# Designing a minibinder for a TenpIN family toxin

The target is a bacterial TenpIN family toxin from a type III toxin-antitoxin system.

Target sequence: MAKIKLHQLTQDFYDEHSHLTEIADKNSNGNLEDKGRGYGVLMIQIKGYQFAIPLRSKMKHKENFPTKVYTQHNKQYRKGLDYTKAIIITDPRFVSHRSFKIPQDEFLKIVNSENRIIQSFEKYVNRYVQAYNTGDENILRRYQFSTLQNYHTELGCVSITNYSEQQTS

Starting minibinder: GYVRVAFIINGLGILQDEDGRIYLAVEDEEKGLELRPVPESLRARAEALMELYAADPAANKDAAFDEALDILDDVDEEEDDDD

Computed backbone of the complex, before any changes:
Amino acid sequence: MAKIKLHQLTQDFYDEHSHLTEIADKNSNGNLEDKGRGYGVLMIQIKGYQFAIPLRSKMKHKENFPTKVYTQHNKQYRKGLDYTKAIIITDPRFVSHRSFKIPQDEFLKIVNSENRIIQSFEKYVNRYVQAYNTGDENILRRYQFSTLQNYHTELGCVSITNYSEQQTS
Amino acid sequence: GYVRVAFIINGLGILQDEDGRIYLAVEDEEKGLELRPVPESLRARAEALMELYAADPAANKDAAFDEALDILDDVDEEEDDDD
Repeated sequence: MAKIKLHQLTQDFYDEHSHLTEIADKNSNGNLEDKGRGYGVLMIQIKGYQFAIPLRSKMKHKENFPTKVYTQHNKQYRKGLDYTKAIIITDPRFVSHRSFKIPQDEFLKIVNSENRIIQSFEKYVNRYVQAYNTGDENILRRYQFSTLQNYHTELGCVSITNYSEQQTS
Repeated sequence: GYVRVAFIINGLGILQDEDGRIYLAVEDEEKGLELRPVPESLRARAEALMELYAADPAANKDAAFDEALDILDDVDEEEDDDD
């Protein structure tokens, strides 16, 4: 049974989640647009949450699972699952029943790497939680464009930095 | 001269010219391939990668792609170092 399934999200998802910071497909007006983007839907072991990780192109950062590398106009890019734009799925009505299709060689790379993707994404999430709980500003700066900032409650983050700031003011 | 392509997988590959220079190859929408020289500091890793793939191409395909990408990332770090 596949551990990572490729699906679109429903219009209900886009209608109800414009409040999320750093989420993919937010326009200049702050509204989410349904552009038919595919997501890798998976479970991670931390708290048992279901995540949807978007398929993106033209990625220059390294917090992703790359399914292809390419150059365009002398710039190097990755295609694949962008960990920095992952979102938590709280209700199955937000995931479309329609599967999402990608080129076969890219799909096979995901299928052959499912356990590795889950482990690396869990590591990405755990690093953020640990950095947040210890106030490690160097690591937190690397997450400034990450959707994980939306999920402190779900991820069990406890801010010692916020407590310390209150006590020193 | 000629170029020996060791592999190209999911847009990323490695090749060696007749003088023994090793290059990472990245698919390019306009040029076909963009070549990135592998510096001497990374040559041993590049040689081990070509041997890994050659030993069992089908079994080592994904590992070879991943190591080629790690080497490419390290090439980028060395090139960004000093401008």

All structures and binding effects described here come from computation, not from measurement.

## E27->S

The mutation E27->S is predicted to be harmless, with essentially no effect on binding. The binder's E27 sits in strand 3, where its side chain forms a salt bridge with target K68 and its backbone hydrogen-bonds to target T71. Serine gives up the salt bridge, rests against target Y70 and keeps the backbone bonds. This suggests that the main chain matters more here than the charge. The starting design remains the current lead.

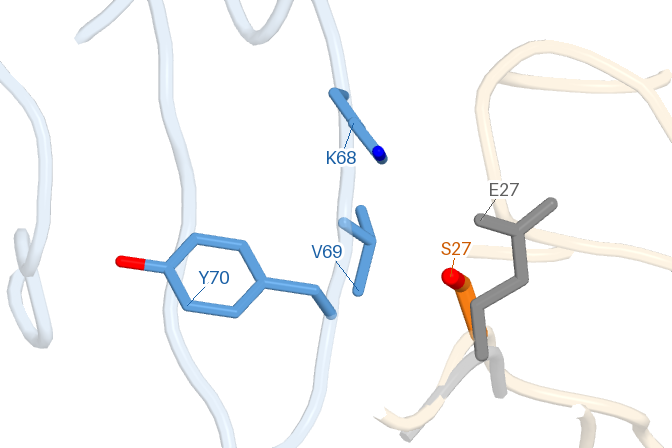
E27->S beside target K68, V69 and Y70, with the old side chain in gray, the new one in orange and target residues in blue. Each close-up shows one of several predicted models, with close polar atoms joined by dashes; the description keeps to bonds found in a majority of the models.

## G11->F + L69->V

Together, G11->F + L69->V are predicted to be harmful. In a binder loop, G11 only grazes target K68 and V69, and phenylalanine merely brushes K68. In helix 2, the binder's L69 lies against target P66, V69 and R78, while the shorter valine reaches only V69.

The binder's E29 and E30 gain contacts, but its V26 loses touch with target T71, and its N10 loses hydrogen bonds to the backbone of target V69 and D105. A bulky ring replacing a flexible glycine may disturb the neighboring N10, although this variant cannot separate the two mutations. Neither is kept.

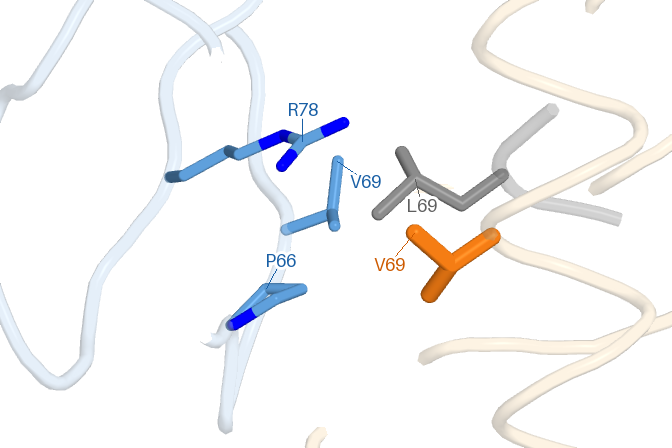
The binder's L69->V with target P66, V69 and R78.

## K31->L + D62->Q

The predicted effect of K31->L + D62->Q is harmful. The binder's loop residue K31 hydrogen-bonds to target N74, whereas leucine has no polar group to offer and makes no lasting contact. In helix 2, binder D62 sits at the fringe of target K109, N112 and S113, and glutamine settles against K109. The lost hydrogen bond or the lost negative charge near a lysine could account for the result. The current lead is unchanged.

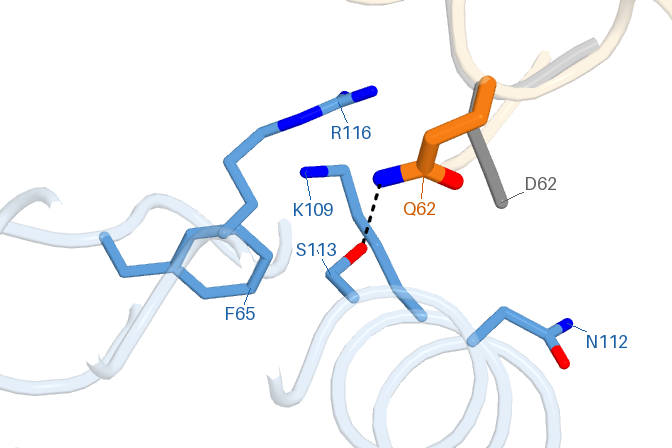
D62->Q near target K109, N112, S113 and R116.

## F65->Y + L69->M

The variant F65->Y + L69->M is predicted to be very harmful. Both positions lie in the binder's helix 2. In the current lead, F65 contacts target P66, V69 and K109, and L69 shares the same largely nonpolar patch around P66 and V69.

The variant cannot be placed reliably on the target, so there are no new contacts to interpret. Tyrosine adds a hydroxyl and methionine is longer and more flexible than leucine, and either might fit this patch poorly. The pair is dropped.

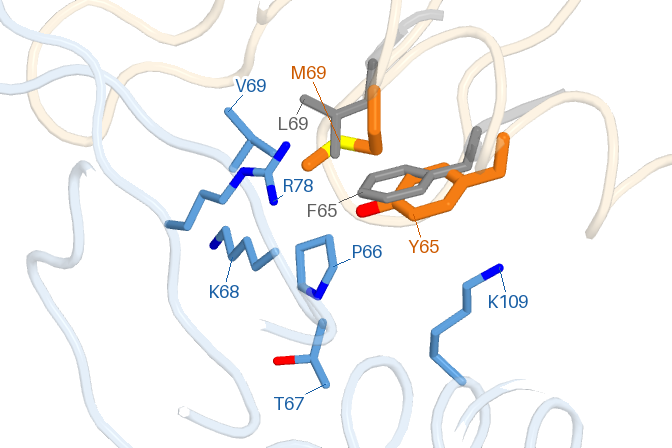
F65->Y + L69->M with target P66, V69, R78 and K109.

## Y23->K + V26->I

Combining Y23->K + V26->I is predicted to be helpful. Both mutations are in the binder's strand 3. Position 23 has no persistent contact with the target as either tyrosine or lysine. Position 26 lies against target V69, Y70 and T71 before and after.

Isoleucine keeps valine's strand-friendly branching and adds a carbon, which may fill the space along this target strand more snugly. An indirect benefit from the lysine is also possible, so neither mutation can claim the gain alone. Both are carried forward in what is now the current lead.

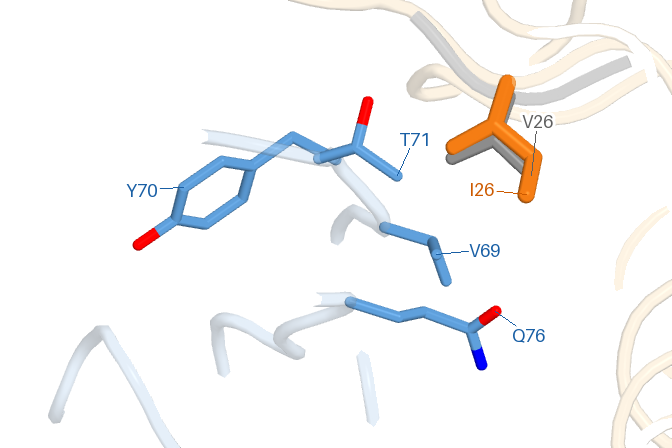
V26->I against target V69, Y70, T71 and Q76.

## I26->F + F65->V

Making I26->F + F65->V is predicted to be severely harmful. In the current lead, binder I26 covers target V69, Y70 and T71, and binder F65 meets target P66, K68, V69 and K109. The variant puts a large ring on the strand and removes one from the helix, and no trustworthy binding arrangement emerges. Crowding at one site, a gap at the other, or both could be responsible. The mutations are discarded.

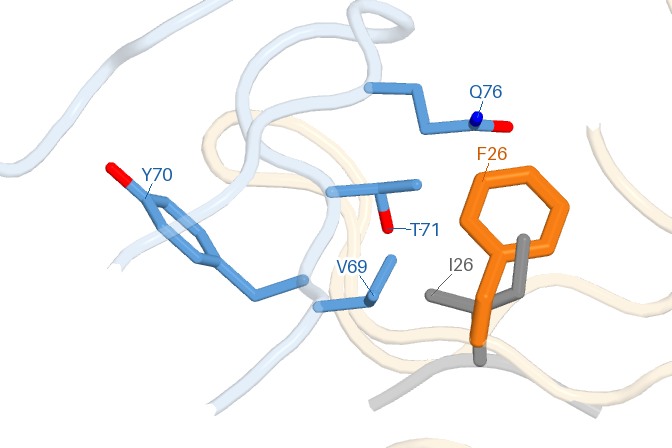
I26->F near target V69, Y70, T71 and Q76, with the variant overlaid on the earlier design's pose.

## I26->F

On its own, I26->F is predicted to be harmful. The phenylalanine touches target V69 and Q76 but leaves Y70 and T71. Next door, binder E27 loses its salt bridge to target K68 and its backbone hydrogen bonds to T71, while binder N10 picks up a contact with K68.

The ring seems too bulky to let the two strands lie together. The damage is milder than in the previous variant, which suggests that F65->V added to the loss there. Isoleucine stays.

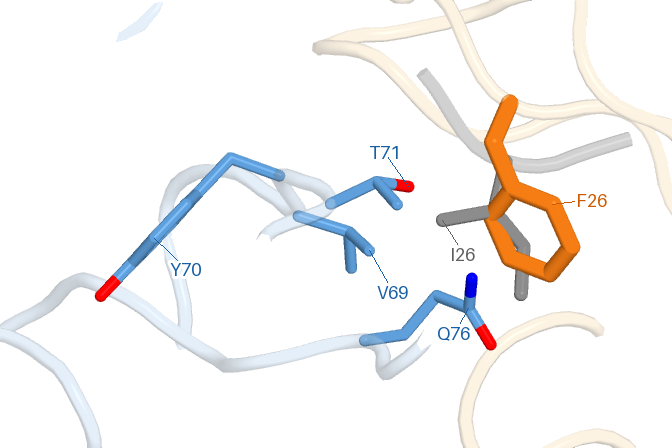
I26->F with target V69, Y70, T71 and Q76.

## F65->E

A strongly harmful effect is predicted for F65->E. The binder's phenylalanine normally lies among target P66, K68, V69 and K109, and with glutamate the complex has no dependable modelled structure.

The nearby lysines might seem to invite an acid, but much of a lysine side chain is hydrocarbon. Together with proline and valine, they probably present a surface better suited to an aromatic ring than to a charge that must shed water. The current lead keeps F65.

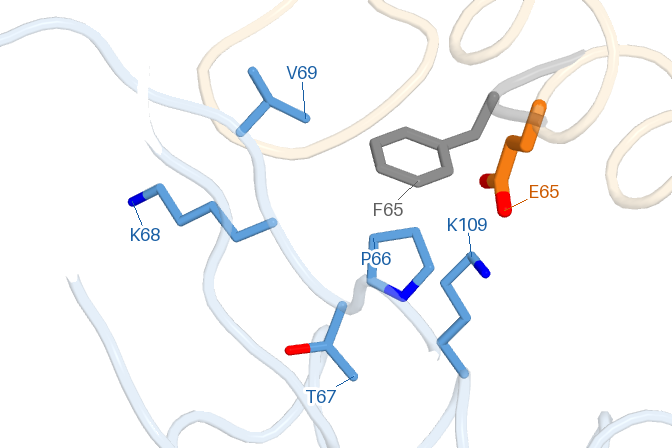
F65->E near target P66, K68, V69 and K109, with the variant superimposed on the earlier design's pose.

## N10->K

Substituting N10->K is predicted to be very harmful. From its loop, the binder's N10 hydrogen-bonds to the backbone of target T67 and D105, and its own backbone pairs with that of target V69. The lysine variant finds no convincing position on the target.

Asparagine's short amide can both donate and accept hydrogen bonds, and here it links a target strand to a target helix. Lysine is probably too long to reproduce that geometry, and it brings positive charge close to target K68 and K109. N10 is retained.

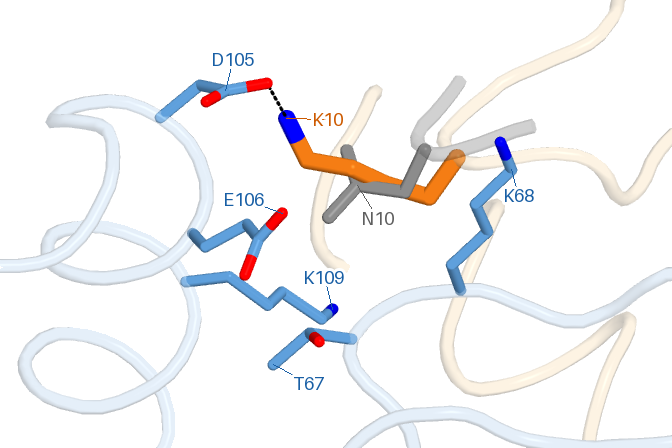
N10->K among target T67, K68, D105, E106 and K109.

## L69->V

This time made alone, L69->V is predicted to be helpful. The binder's leucine touches target P66, V69 and R78, whereas valine touches only P66. Elsewhere the interface grows: binder I26 reaches target Q76, and binder D62 gains a salt bridge and a backbone hydrogen bond to target K109.

A smaller side chain may let helix 2 settle more favorably, so that losing local contacts improves the overall fit. The result also casts suspicion on G11->F in the earlier pairing, though that variant lacked Y23->K + V26->I. L69->V joins those mutations in the current lead.

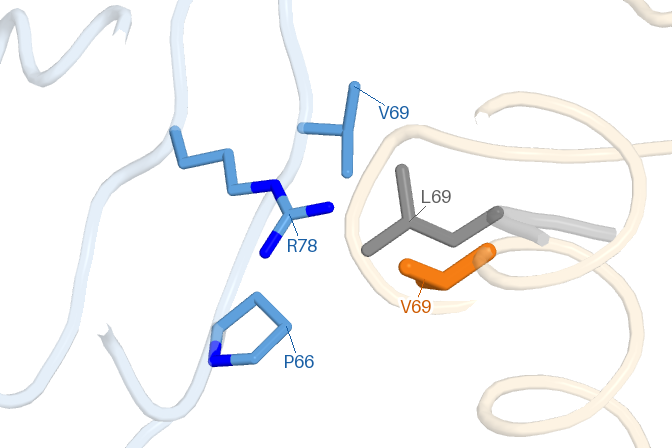
The binder's L69->V beside target P66, V69 and R78.

## D76->Q

The mutation D76->Q is predicted to be harmful. The binder's D76, in helix 2, hydrogen-bonds to target Q76. Glutamine still touches that residue but loses the bond, and an added contact between binder D62 and target K109 does not make up the difference. Aspartate's shorter reach may suit the site better, as may its negative charge, since target K62 is nearby. The mutation is not adopted.

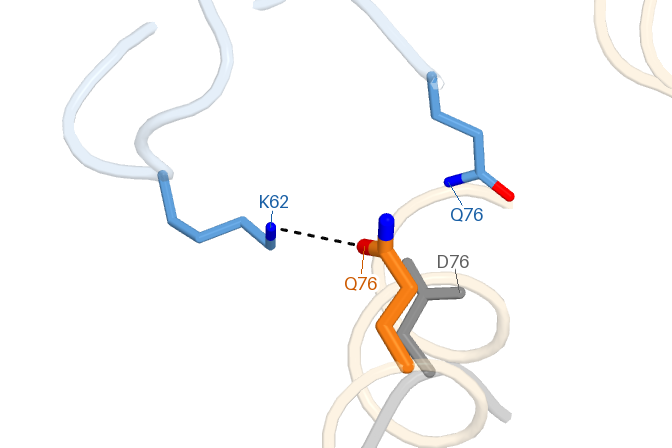
The binder's D76->Q with target K62 and Q76.

## R36->L + D76->Q

Paired as R36->L + D76->Q, these mutations are predicted to be harmful. The binder's R36, in strand 4, hydrogen-bonds to target Q76, and leucine no longer engages the target. Binder E29, D62 and L72 also lose contacts with target Q72, N112 and Q76, respectively.

Here the new glutamine does hydrogen-bond to target Q76, so keeping that bond is not enough to rescue the variant. Because D76->Q is already unfavorable alone, the cost of R36->L is uncertain. The current lead stands.

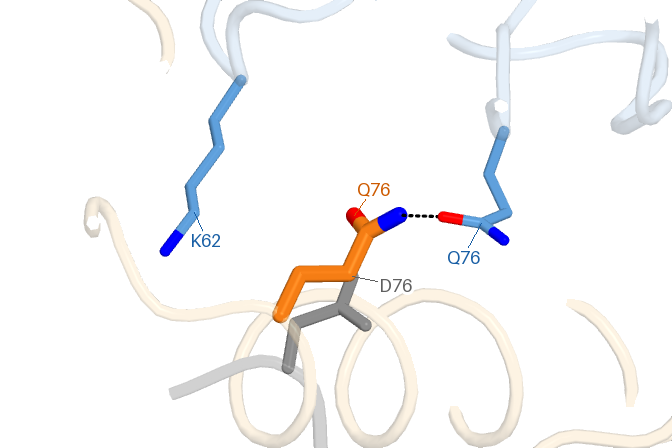
The binder's D76->Q, from the paired variant, near target K62 and Q76.

## A59->R + D62->N

The pair A59->R + D62->N is predicted to be harmless, leaving binding about where it was. Position 59 in the binder's helix 2 stays clear of the target with either side chain. At binder position 62, asparagine replaces the salt bridge to target K109 with a hydrogen bond, keeps the backbone bond to K109, and bonds to the backbone of target N112. A neutral residue of similar shape appears adequate here. With no gain, the pair is not carried forward.

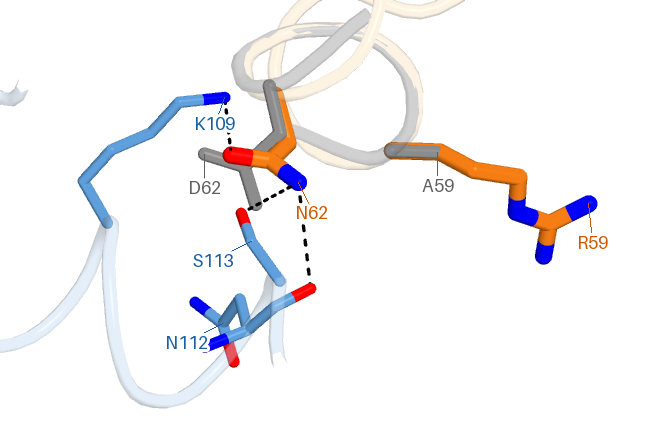
D62->N + A59->R near target K109, N112 and S113.

## I22->L

No real change is predicted for I22->L, making it harmless. This position in the binder's strand 3 makes no sustained contact with the target before or after, and exchanging similar hydrophobic side chains probably leaves the fold intact. The current lead keeps I22.

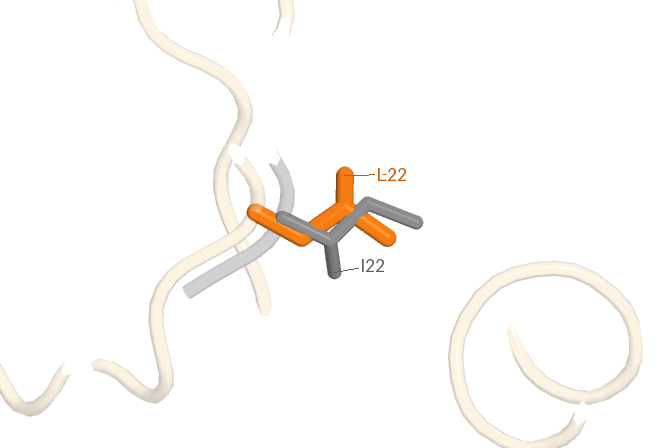
I22->L, with no target residue near enough to be shown.

## L72->K

Introducing L72->K is predicted to be highly harmful. The binder's L72, in helix 2, rests on target Q76. Lysine keeps that contact, adds a hydrogen bond to Q76 and reaches target V69.

The surroundings rearrange, however. Binder I26 loses its packing against target T71, and binder D28 loses its hydrogen bond to it. Binder E34 trades packing for hydrogen bonds to target T71 and Q76, and binder R36 leans on Q76. A charge beside the nonpolar target V69 may be costly and may unsettle the strand contacts, outweighing the new bonds. Leucine stays.

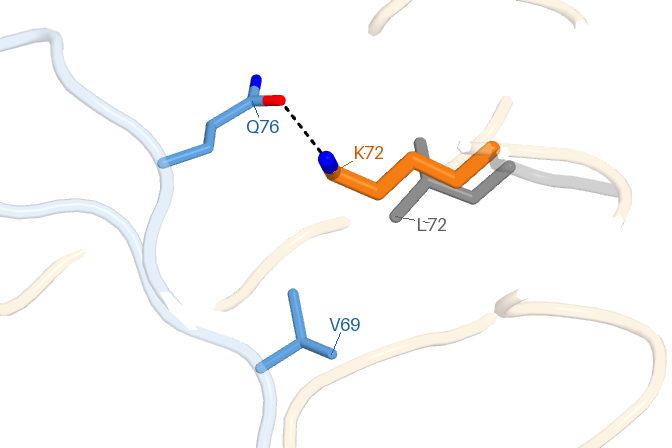
L72->K with target V69 and Q76.

## E34->A + D62->N

The variant E34->A + D62->N is predicted to be harmless, with no appreciable shift either way. In the binder's strand 4, alanine touches target T71 just as E34 does, suggesting that the acidic tip contributes little. Binder N62 lacks the salt bridge to target K109 but keeps the backbone bond to it and hydrogen-bonds to the backbone of target N112. The charge at position 62 again looks dispensable. The current lead is unchanged.

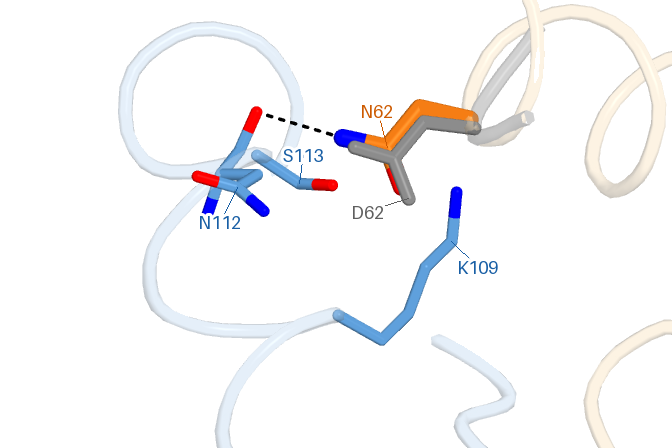
D62->N beside target K109, N112 and S113.

## E27->Q + D73->H

Taken together, E27->Q + D73->H are predicted to be very harmful. Binder Q27 keeps the backbone pairing with target T71 but loses the salt bridge to target K68. In helix 2, binder H73 still touches target K62 but loses the salt bridge that D73 makes with target R78. Binder R36, D62 and D66 also shed contacts, while smaller adjustments add others.

Since E27->S was tolerated in the starting design, D73->H is the likelier cause. It is not tested alone, though, and removing both acids may matter more than removing either. Neither mutation is kept.

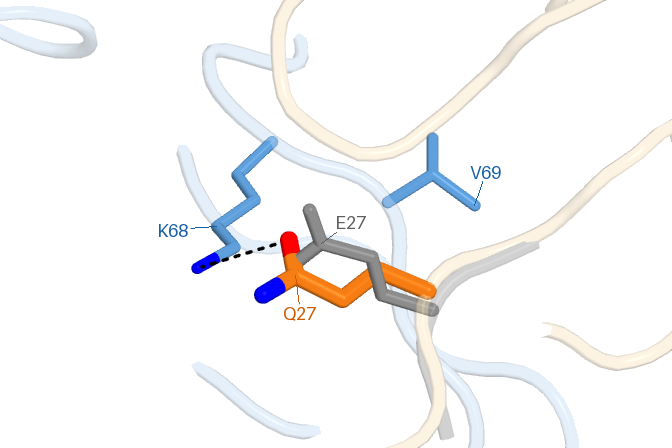
E27->Q near target K68 and V69.

## N10->K + D66->G

The prediction for N10->K + D66->G is severely harmful. In the current lead, binder N10 bonds to the backbone of target T67, V69 and D105, while binder D66 forms salt bridges with target K109 and R116. The variant yields no reliable bound structure.

Glycine cannot make those salt bridges and tends to destabilize a helix. Yet N10->K alone was similarly damaging, so this result says little about D66 itself. The pair is set aside.

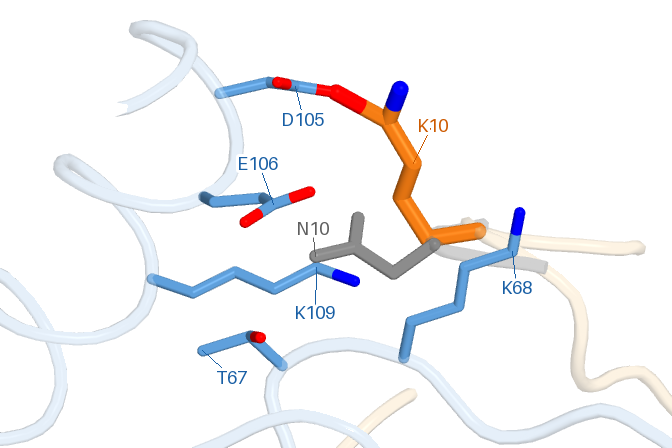
N10->K with target T67, K68, D105, E106 and K109.

## The best design

The best design carries Y23->K + V26->I + L69->V. It is predicted to bind far better than the starting minibinder, and its interface is modelled with confidence.

Final sequence: GYVRVAFIINGLGILQDEDGRIKLAIEDEEKGLELRPVPESLRARAEALMELYAADPAANKDAAFDEAVDILDDVDEEEDDDD

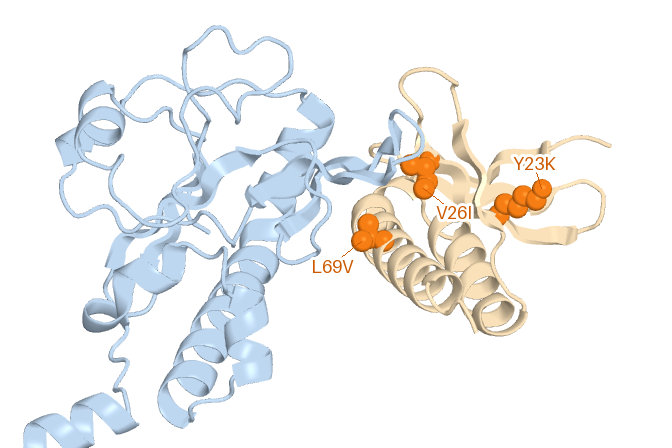
The final complex, with the target in pale blue, the binder in pale orange and the side chains that differ from the start as orange spheres.

## What this target wants from a binder

The predictions favor a binder that lies closely along the target strand from P66 to T71. Binder position 10 suits asparagine, whose compact amide bonds to the target backbone. Position 65 suits phenylalanine, set against target P66, V69 and K109. Position 26 favors a branched aliphatic residue, with isoleucine in the best design, and position 27 appears to matter mainly for its backbone pairing with target T71. In helix 2, valine is preferred over leucine at position 69, and leucine over lysine at position 72.

Around this core, the predictions favor aspartate at binder position 76, facing target Q76. The aspartates at 66 and 73 complement target K109, R116 and R78 and seem worth keeping, although neither was changed alone. Position 62 accepts aspartate or asparagine, and binder positions 22, 34 and 59 tolerate the substitutions tried.

The changes predicted to weaken binding, and so best avoided, include lysine at binder position 10 or 72, glutamate at 65, phenylalanine at 26 and glutamine at 76. Side chains that preserve the fit of their neighbors tend to fare better than those that add a local contact at the neighbors' expense.